Q: What is the starting design, and how does it sit on its target?

A: It is an 86-residue minibinder against a DUF4926 domain-containing protein. Every structure and outcome here is a computed prediction, and nothing has been measured.

Q: The target sequence is: MDIKELDTVVLECDIAESGLAKGDIGAVVQLYSRDAVEVEFVTASGRTQALVTLKPTQIRALGPRDMPAVRQVSVA

The starting binder is: MSEVARAILELYSRYSPKFGEYLRRLERMGVAEEYFEAAVEAKSDEELFRIFLEMISHLDDISLDDRMVFWIHFKYLIRKYRRMLQ

Here is the predicted structure of the unmutated complex.
Amino acid sequence: MDIKELDTVVLECDIAESGLAKGDIGAVVQLYSRDAVEVEFVTASGRTQALVTLKPTQIRALGPRDMPAVRQVSVA
Amino acid sequence: MSEVARAILELYSRYSPKFGEYLRRLERMGVAEEYFEAAVEAKSDEELFRIFLEMISHLDDISLDDRMVFWIHFKYLIRKYRRMLQ
Repeated sequence: MDIKELDTVVLECDIAESGLAKGDIGAVVQLYSRDAVEVEFVTASGRTQALVTLKPTQIRALGPRDMPAVRQVSVA
Repeated sequence: MSEVARAILELYSRYSPKFGEYLRRLERMGVAEEYFEAAVEAKSDEELFRIFLEMISHLDDISLDDRMVFWIHFKYLIRKYRRMLQ
């Protein structure tokens, strides 16, 4: 996967400690290396839910056939 | 078109061409310059987000997911522009 700054990405796994779930949509905000990218996820109110360093295997590009869904972030 | 607006549009064309198309549309509608100038001067992310929401309210066809990603891009590129001024 050829990941670039400000690519739109979809999370491929849950990250419970950050309140993130598979299917969450974010944007690449920093490229650290081939194996480490920083991704920002926001809520509908514009608040940053998480800013996390991920491996390319934890994300995929948002595709033209993806149908985004909403979920509420909960305190569990 | 103001120098600020031209610079912002050039940044988006370079780094975020999908959302640059939305900004060019706003510019053709005559509403972009005031929002870009206000965004550069915003003092908090909350203020910046409010300006962003008012700006994109002129776009009837932008989806919820595009708005969320566009917000990240808008915030990032406004911050990049501010750093270039210093």

Which residues meet?

A: Mostly those of the binder's fifth helix. Its M68, V69, W71 and I72 cover target strand residues T8, A27, E40 and V42, and its K75 forms a salt bridge with target E40. Binder H73, Y76 and L77 gather around target L6, while binder D65 meets target P68. From helix 4, binder F49 rests against the target loop at S45 and G46.

Q: What does D65->P + L77->I do?

A: This variant ranks better than the start, and both mutations carry forward. In helix 5, P65 keeps the contact with target P68, while I77 only grazes target L6. Proline may suit that nonpolar neighbour better than charged aspartate does, but neither mutation is tested alone.

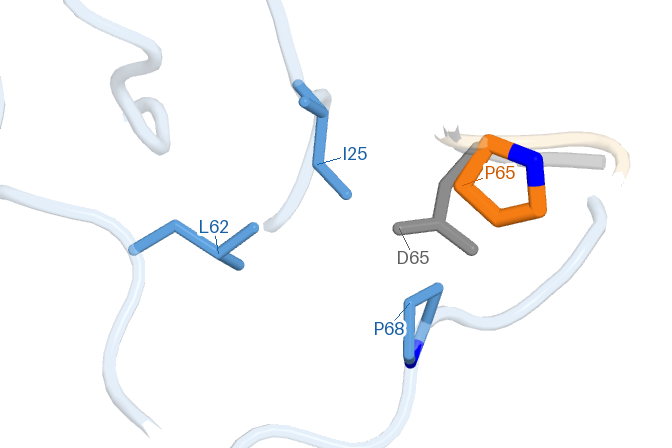
D65->P near target I25, L62 and P68, with the old side chain gray, the new one orange and target residues blue. Only one of the repeated predictions is pictured each time, with dashes for its possible hydrogen bonds; the text counts only contacts that most of the models share.

Q: And F49->S + H73->M?

A: It ranks far worse than the best design so far and is dropped. The binder can no longer be placed reliably. Serine removes the ring lying against target S45 and G46, and methionine cannot reproduce histidine's hydrogen bond to the target L6 backbone. Either loss could matter.

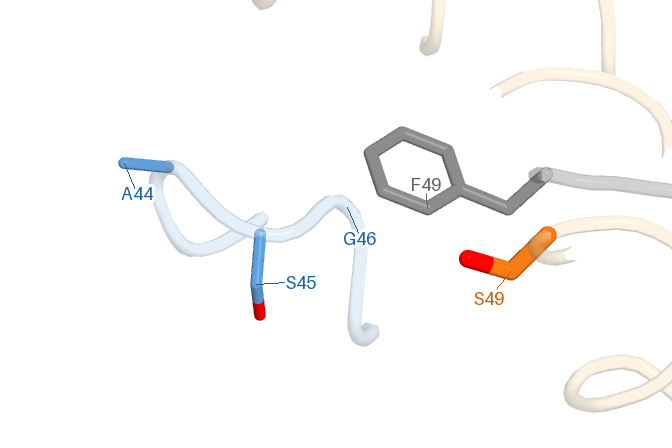
F49->S beside target A44, S45 and G46.

Q: How does K18->R + H73->Q fare?

A: It is a better predicted binder, and both mutations stay. R18 in helix 2 brushes target T8 and L62, where lysine had no steady contact. Q73 keeps the backbone hydrogen bond to target L6 without histidine's packing. Elsewhere, binder Y15 gains contact with target L6, and binder L64 with target A44 and V70, while hydrogen bonds from binder K75 to target T48 and binder Y76 to target E5 disappear. The benefit may come from this broader resettling.

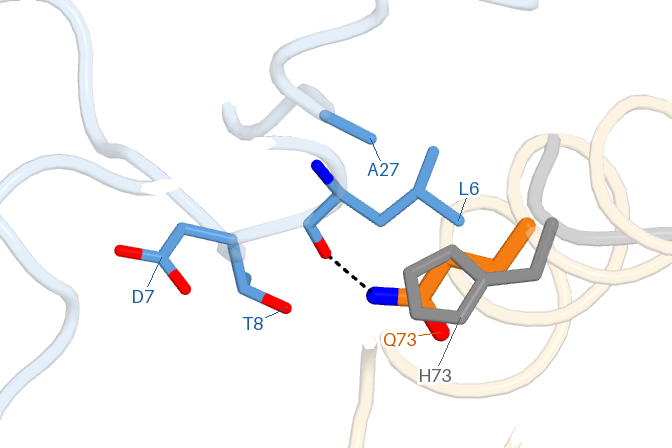
H73->Q among target L6, D7, T8 and A27.

Q: What about A7->G?

A: It is predicted to be advantageous and is kept. Neither residue at this helix 1 position has a steady contact with the target, so the contacts do not explain the gain.

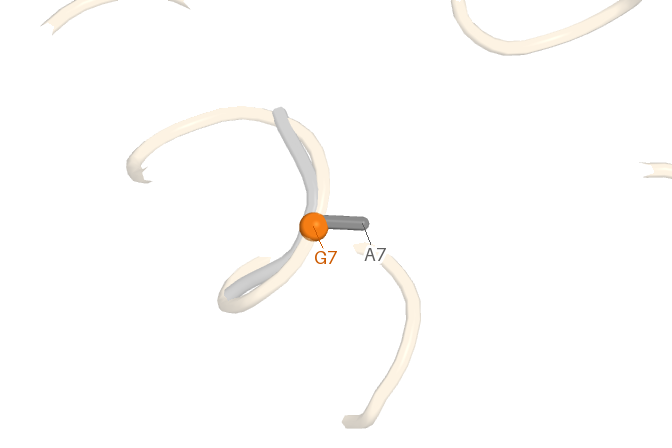
A7->G, with no target residue near enough to draw.

Q: What happens with R18->Q?

A: It is expected to reduce affinity, so R18 stays. Glutamine loses the light contacts with target T8 and L62, suggesting that arginine's reach or charge is useful there.

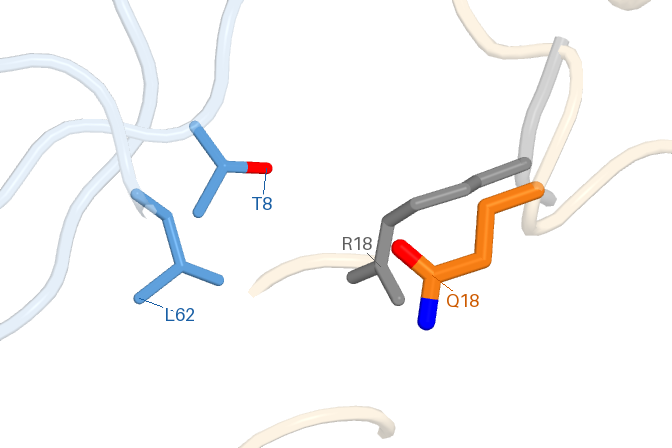
R18->Q near target T8 and L62.

Q: And W71->N + Y76->W?

A: This is a much poorer predicted binder, with no dependable placement, and is discarded. Binder W71 lies against target V42 and G46 and hydrogen bonds to the latter's backbone; asparagine offers far less surface. By now binder Y76 touches target L6 and V29 and hydrogen bonds to target E40, and the bulkier tryptophan lacks its hydroxyl. Both mutations are plausible causes.

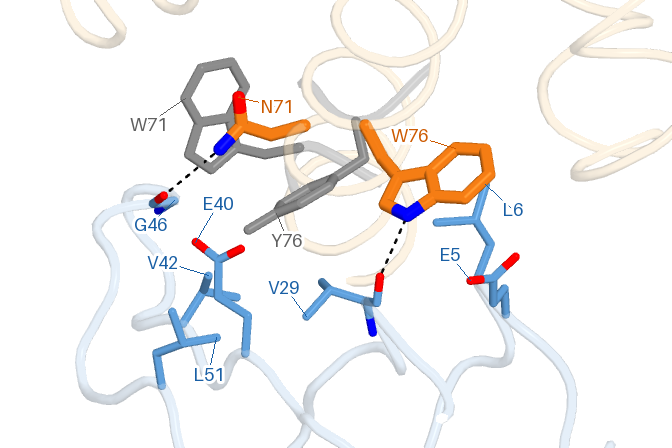
W71->N + Y76->W with target E5, L6, V29, E40, V42 and G46.

Q: How does M68->I + K75->H compare?

A: It ranks far worse, its position on the target is uncertain, and it is left behind. Branched isoleucine may fit target V42, T43 and A44 less well than flexible methionine. Histidine, shorter than lysine and mostly neutral, is unlikely to preserve the salt bridge to target E40.

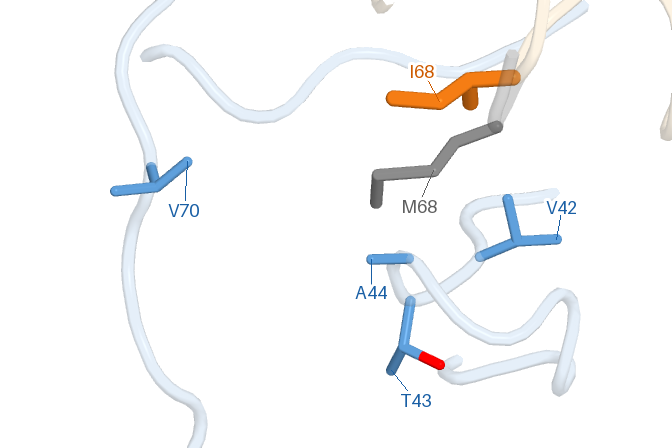
M68->I near target V42, T43, A44 and V70.

Q: What does Y12->F + S16->A give?

A: It is expected to enhance affinity and becomes the best design so far. Each mutation removes a hydroxyl, one in helix 1 and one in a binder loop. Neither position steadily touches the target before or after, leaving the gain unexplained by contacts.

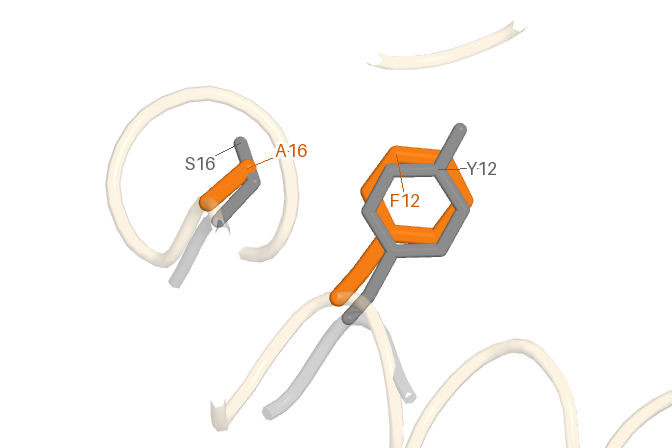
Y12->F + S16->A, with no target residue close enough to show.

Q: And I72->V?

A: It ranks worse, so isoleucine remains. Valine still meets target A27, E40 and V42, but with one carbon fewer it probably fills the space over these strands less snugly.

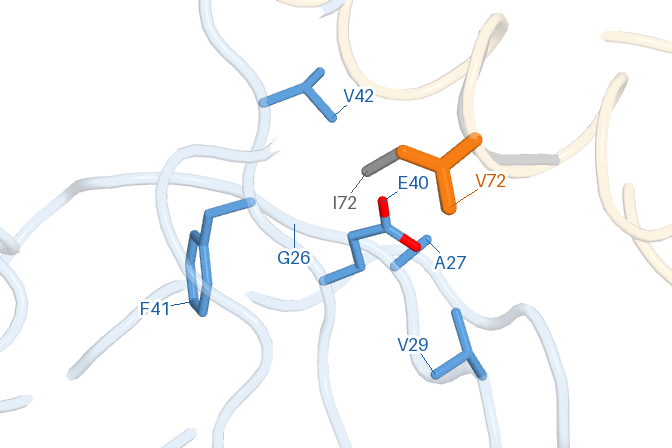
I72->V facing target A27, E40, V42 and their neighbours.

Q: What comes of M68->Q + K75->R?

A: The pair is predicted to be very damaging and is not kept. Q68 retains methionine's contacts and adds a hydrogen bond to the target V42 backbone. R75 still pairs with target E40, but binder Y76 loses its hydrogen bond to that glutamate. Burying a polar amide may be costly, or arginine may disturb the geometry around target E40.

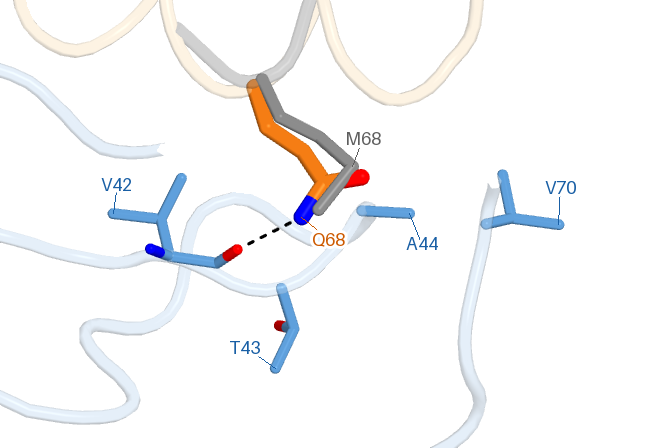
M68->Q beside target V42, T43, A44 and V70.

Q: What about D66->E?

A: It is predicted to be tolerated, ranking about the same, and D66 stays. The mutation preserves the charge at a helix 5 position where neither residue steadily contacts the target.

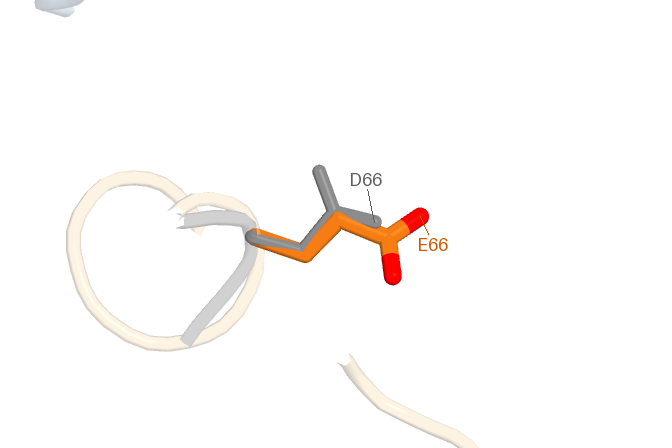
D66->E, with no target residue within drawing range.

Q: How does F49->H + I72->Y do?

A: It is a far poorer predicted binder, lacks a convincing docked arrangement and is dropped. Tyrosine may be too large for isoleucine's place against target A27, E40 and V42, while histidine brings a more polar ring to target S45 and G46. Their effects cannot be separated.

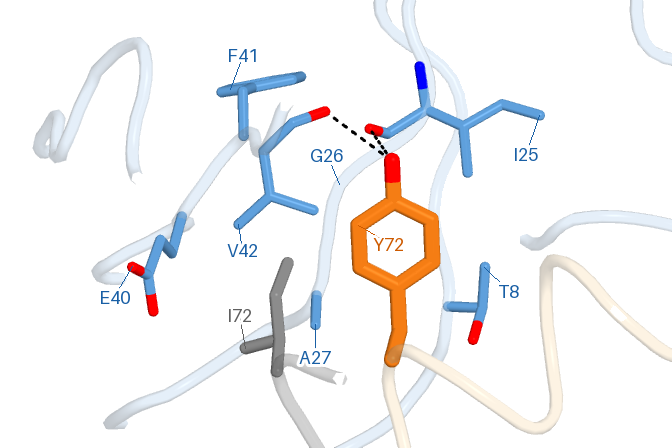
I72->Y among target residues including A27, E40 and V42.

Q: And P65->I + V69->W?

A: This is expected to reduce affinity sharply, and neither mutation is retained. In the best design so far, P65 nestles against target P68, A69 and V70, and binder V69 against target T8, I25 and G26. The variant has no reliable placement, perhaps because tryptophan crowds a close fit or isoleucine alters the helix near the target loop.

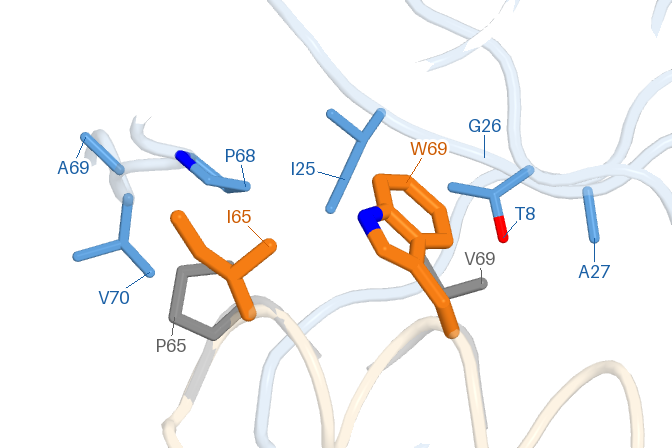
P65->I + V69->W laid onto the earlier design's pose, near target T8, I25, G26, P68, A69 and V70.

Q: What does L64->G + P65->A do?

A: It ranks worse and is set aside. Unlike leucine, G64 misses target A44 and only skims target V70, and A65 keeps target P68 and A69 but loses V70. The smaller residues probably leave these loops less well covered.

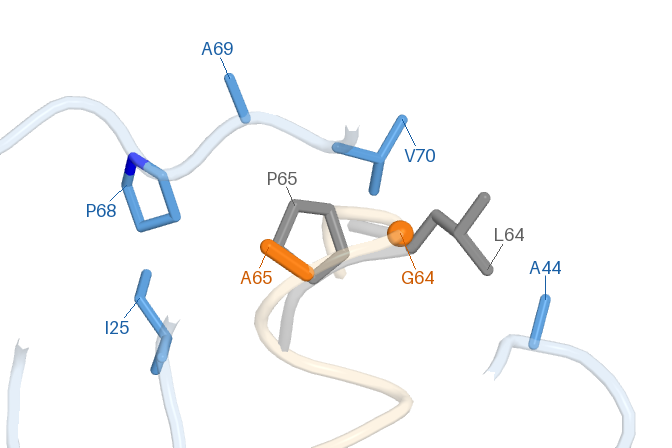
L64->G + P65->A near target A44, P68, A69 and V70.

Q: What about P65->A + K75->R?

A: It ranks far worse and is not carried forward. A65 keeps only target P68 from proline's contacts. R75 holds the salt bridge, yet binder Y76 again loses its hydrogen bond to target E40. That loss in both R75 variants hints that lysine fits better, although arginine is never tested alone.

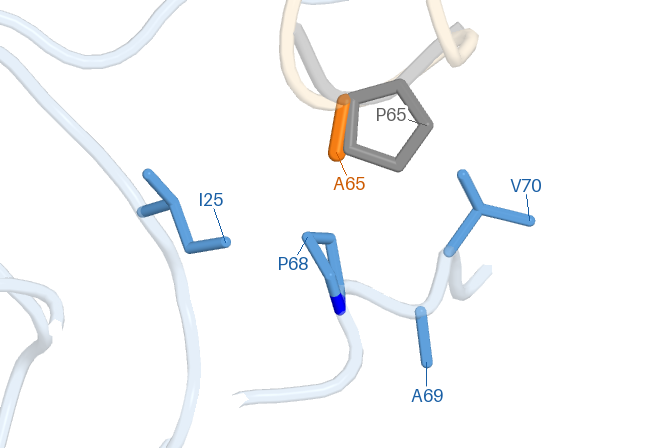
P65->A beside target I25, P68, A69 and V70.

Q: And I72->S + K75->Q?

A: It is predicted to be highly damaging, leaves the binder without a trustworthy position and is discarded. Serine gives up nonpolar bulk against target A27, E40 and V42, and glutamine removes the charge paired with target E40. Both could contribute.

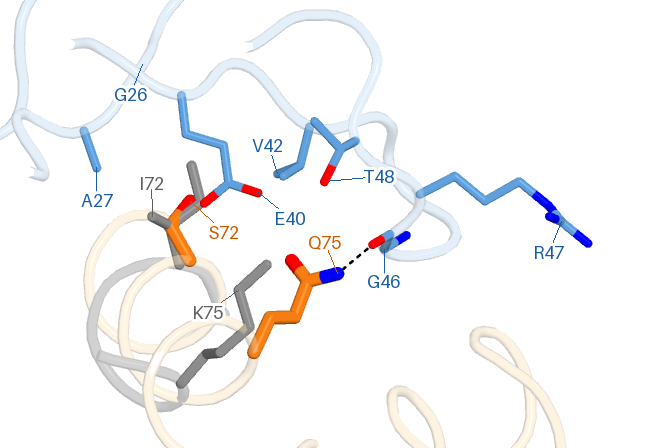
I72->S + K75->Q near target A27, E40, V42 and T48.

Q: Which design is best overall?

A: The one carrying A7->G + Y12->F + S16->A + K18->R + D65->P + H73->Q + L77->I. It ranks far better than the start, with a confidently predicted interface.

Its sequence is: MSEVARGILELFSRYAPRFGEYLRRLERMGVAEEYFEAAVEAKSDEELFRIFLEMISHLDDISLPDRMVFWIQFKYIIRKYRRMLQ

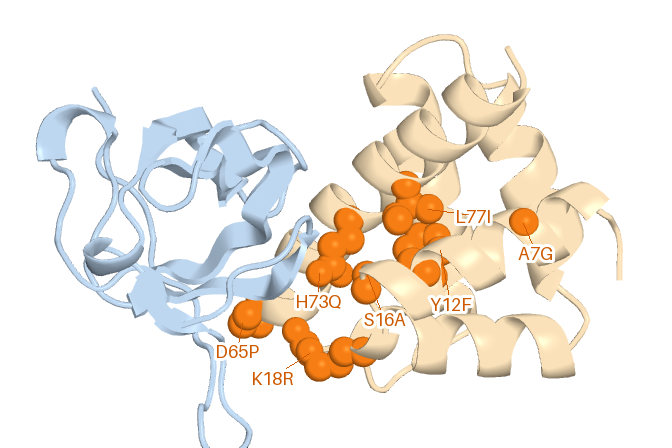
The final complex, with the target pale blue, the binder pale orange and side chains that differ from the start as orange spheres.

Q: What does this target want from a binder?

A: The predictions favor a helix with a closely fitted nonpolar face. Binder L64, P65 and M68 cover the target loops around A44 and P68 to V70, while binder V69 and I72 lie on the strands. Isoleucine is preferred to valine at 72. The binder's aromatic F49 and W71 meet the target loop around G46, and its Y15, Y76 and I77 surround target L6.

Specific polar partners complete the modelled interface. Binder Q73 hydrogen bonds to target T8 and the L6 backbone, binder K75 and Y76 both engage target E40, and binder K80 pairs with target E5. Arginine is favored over glutamine at binder position 18.

The predictions argue against shrinking the nonpolar face, making it polar, crowding binder positions 69 and 72 with large rings, or replacing K75. Most of those warnings come from paired mutations, so each position's share remains uncertain.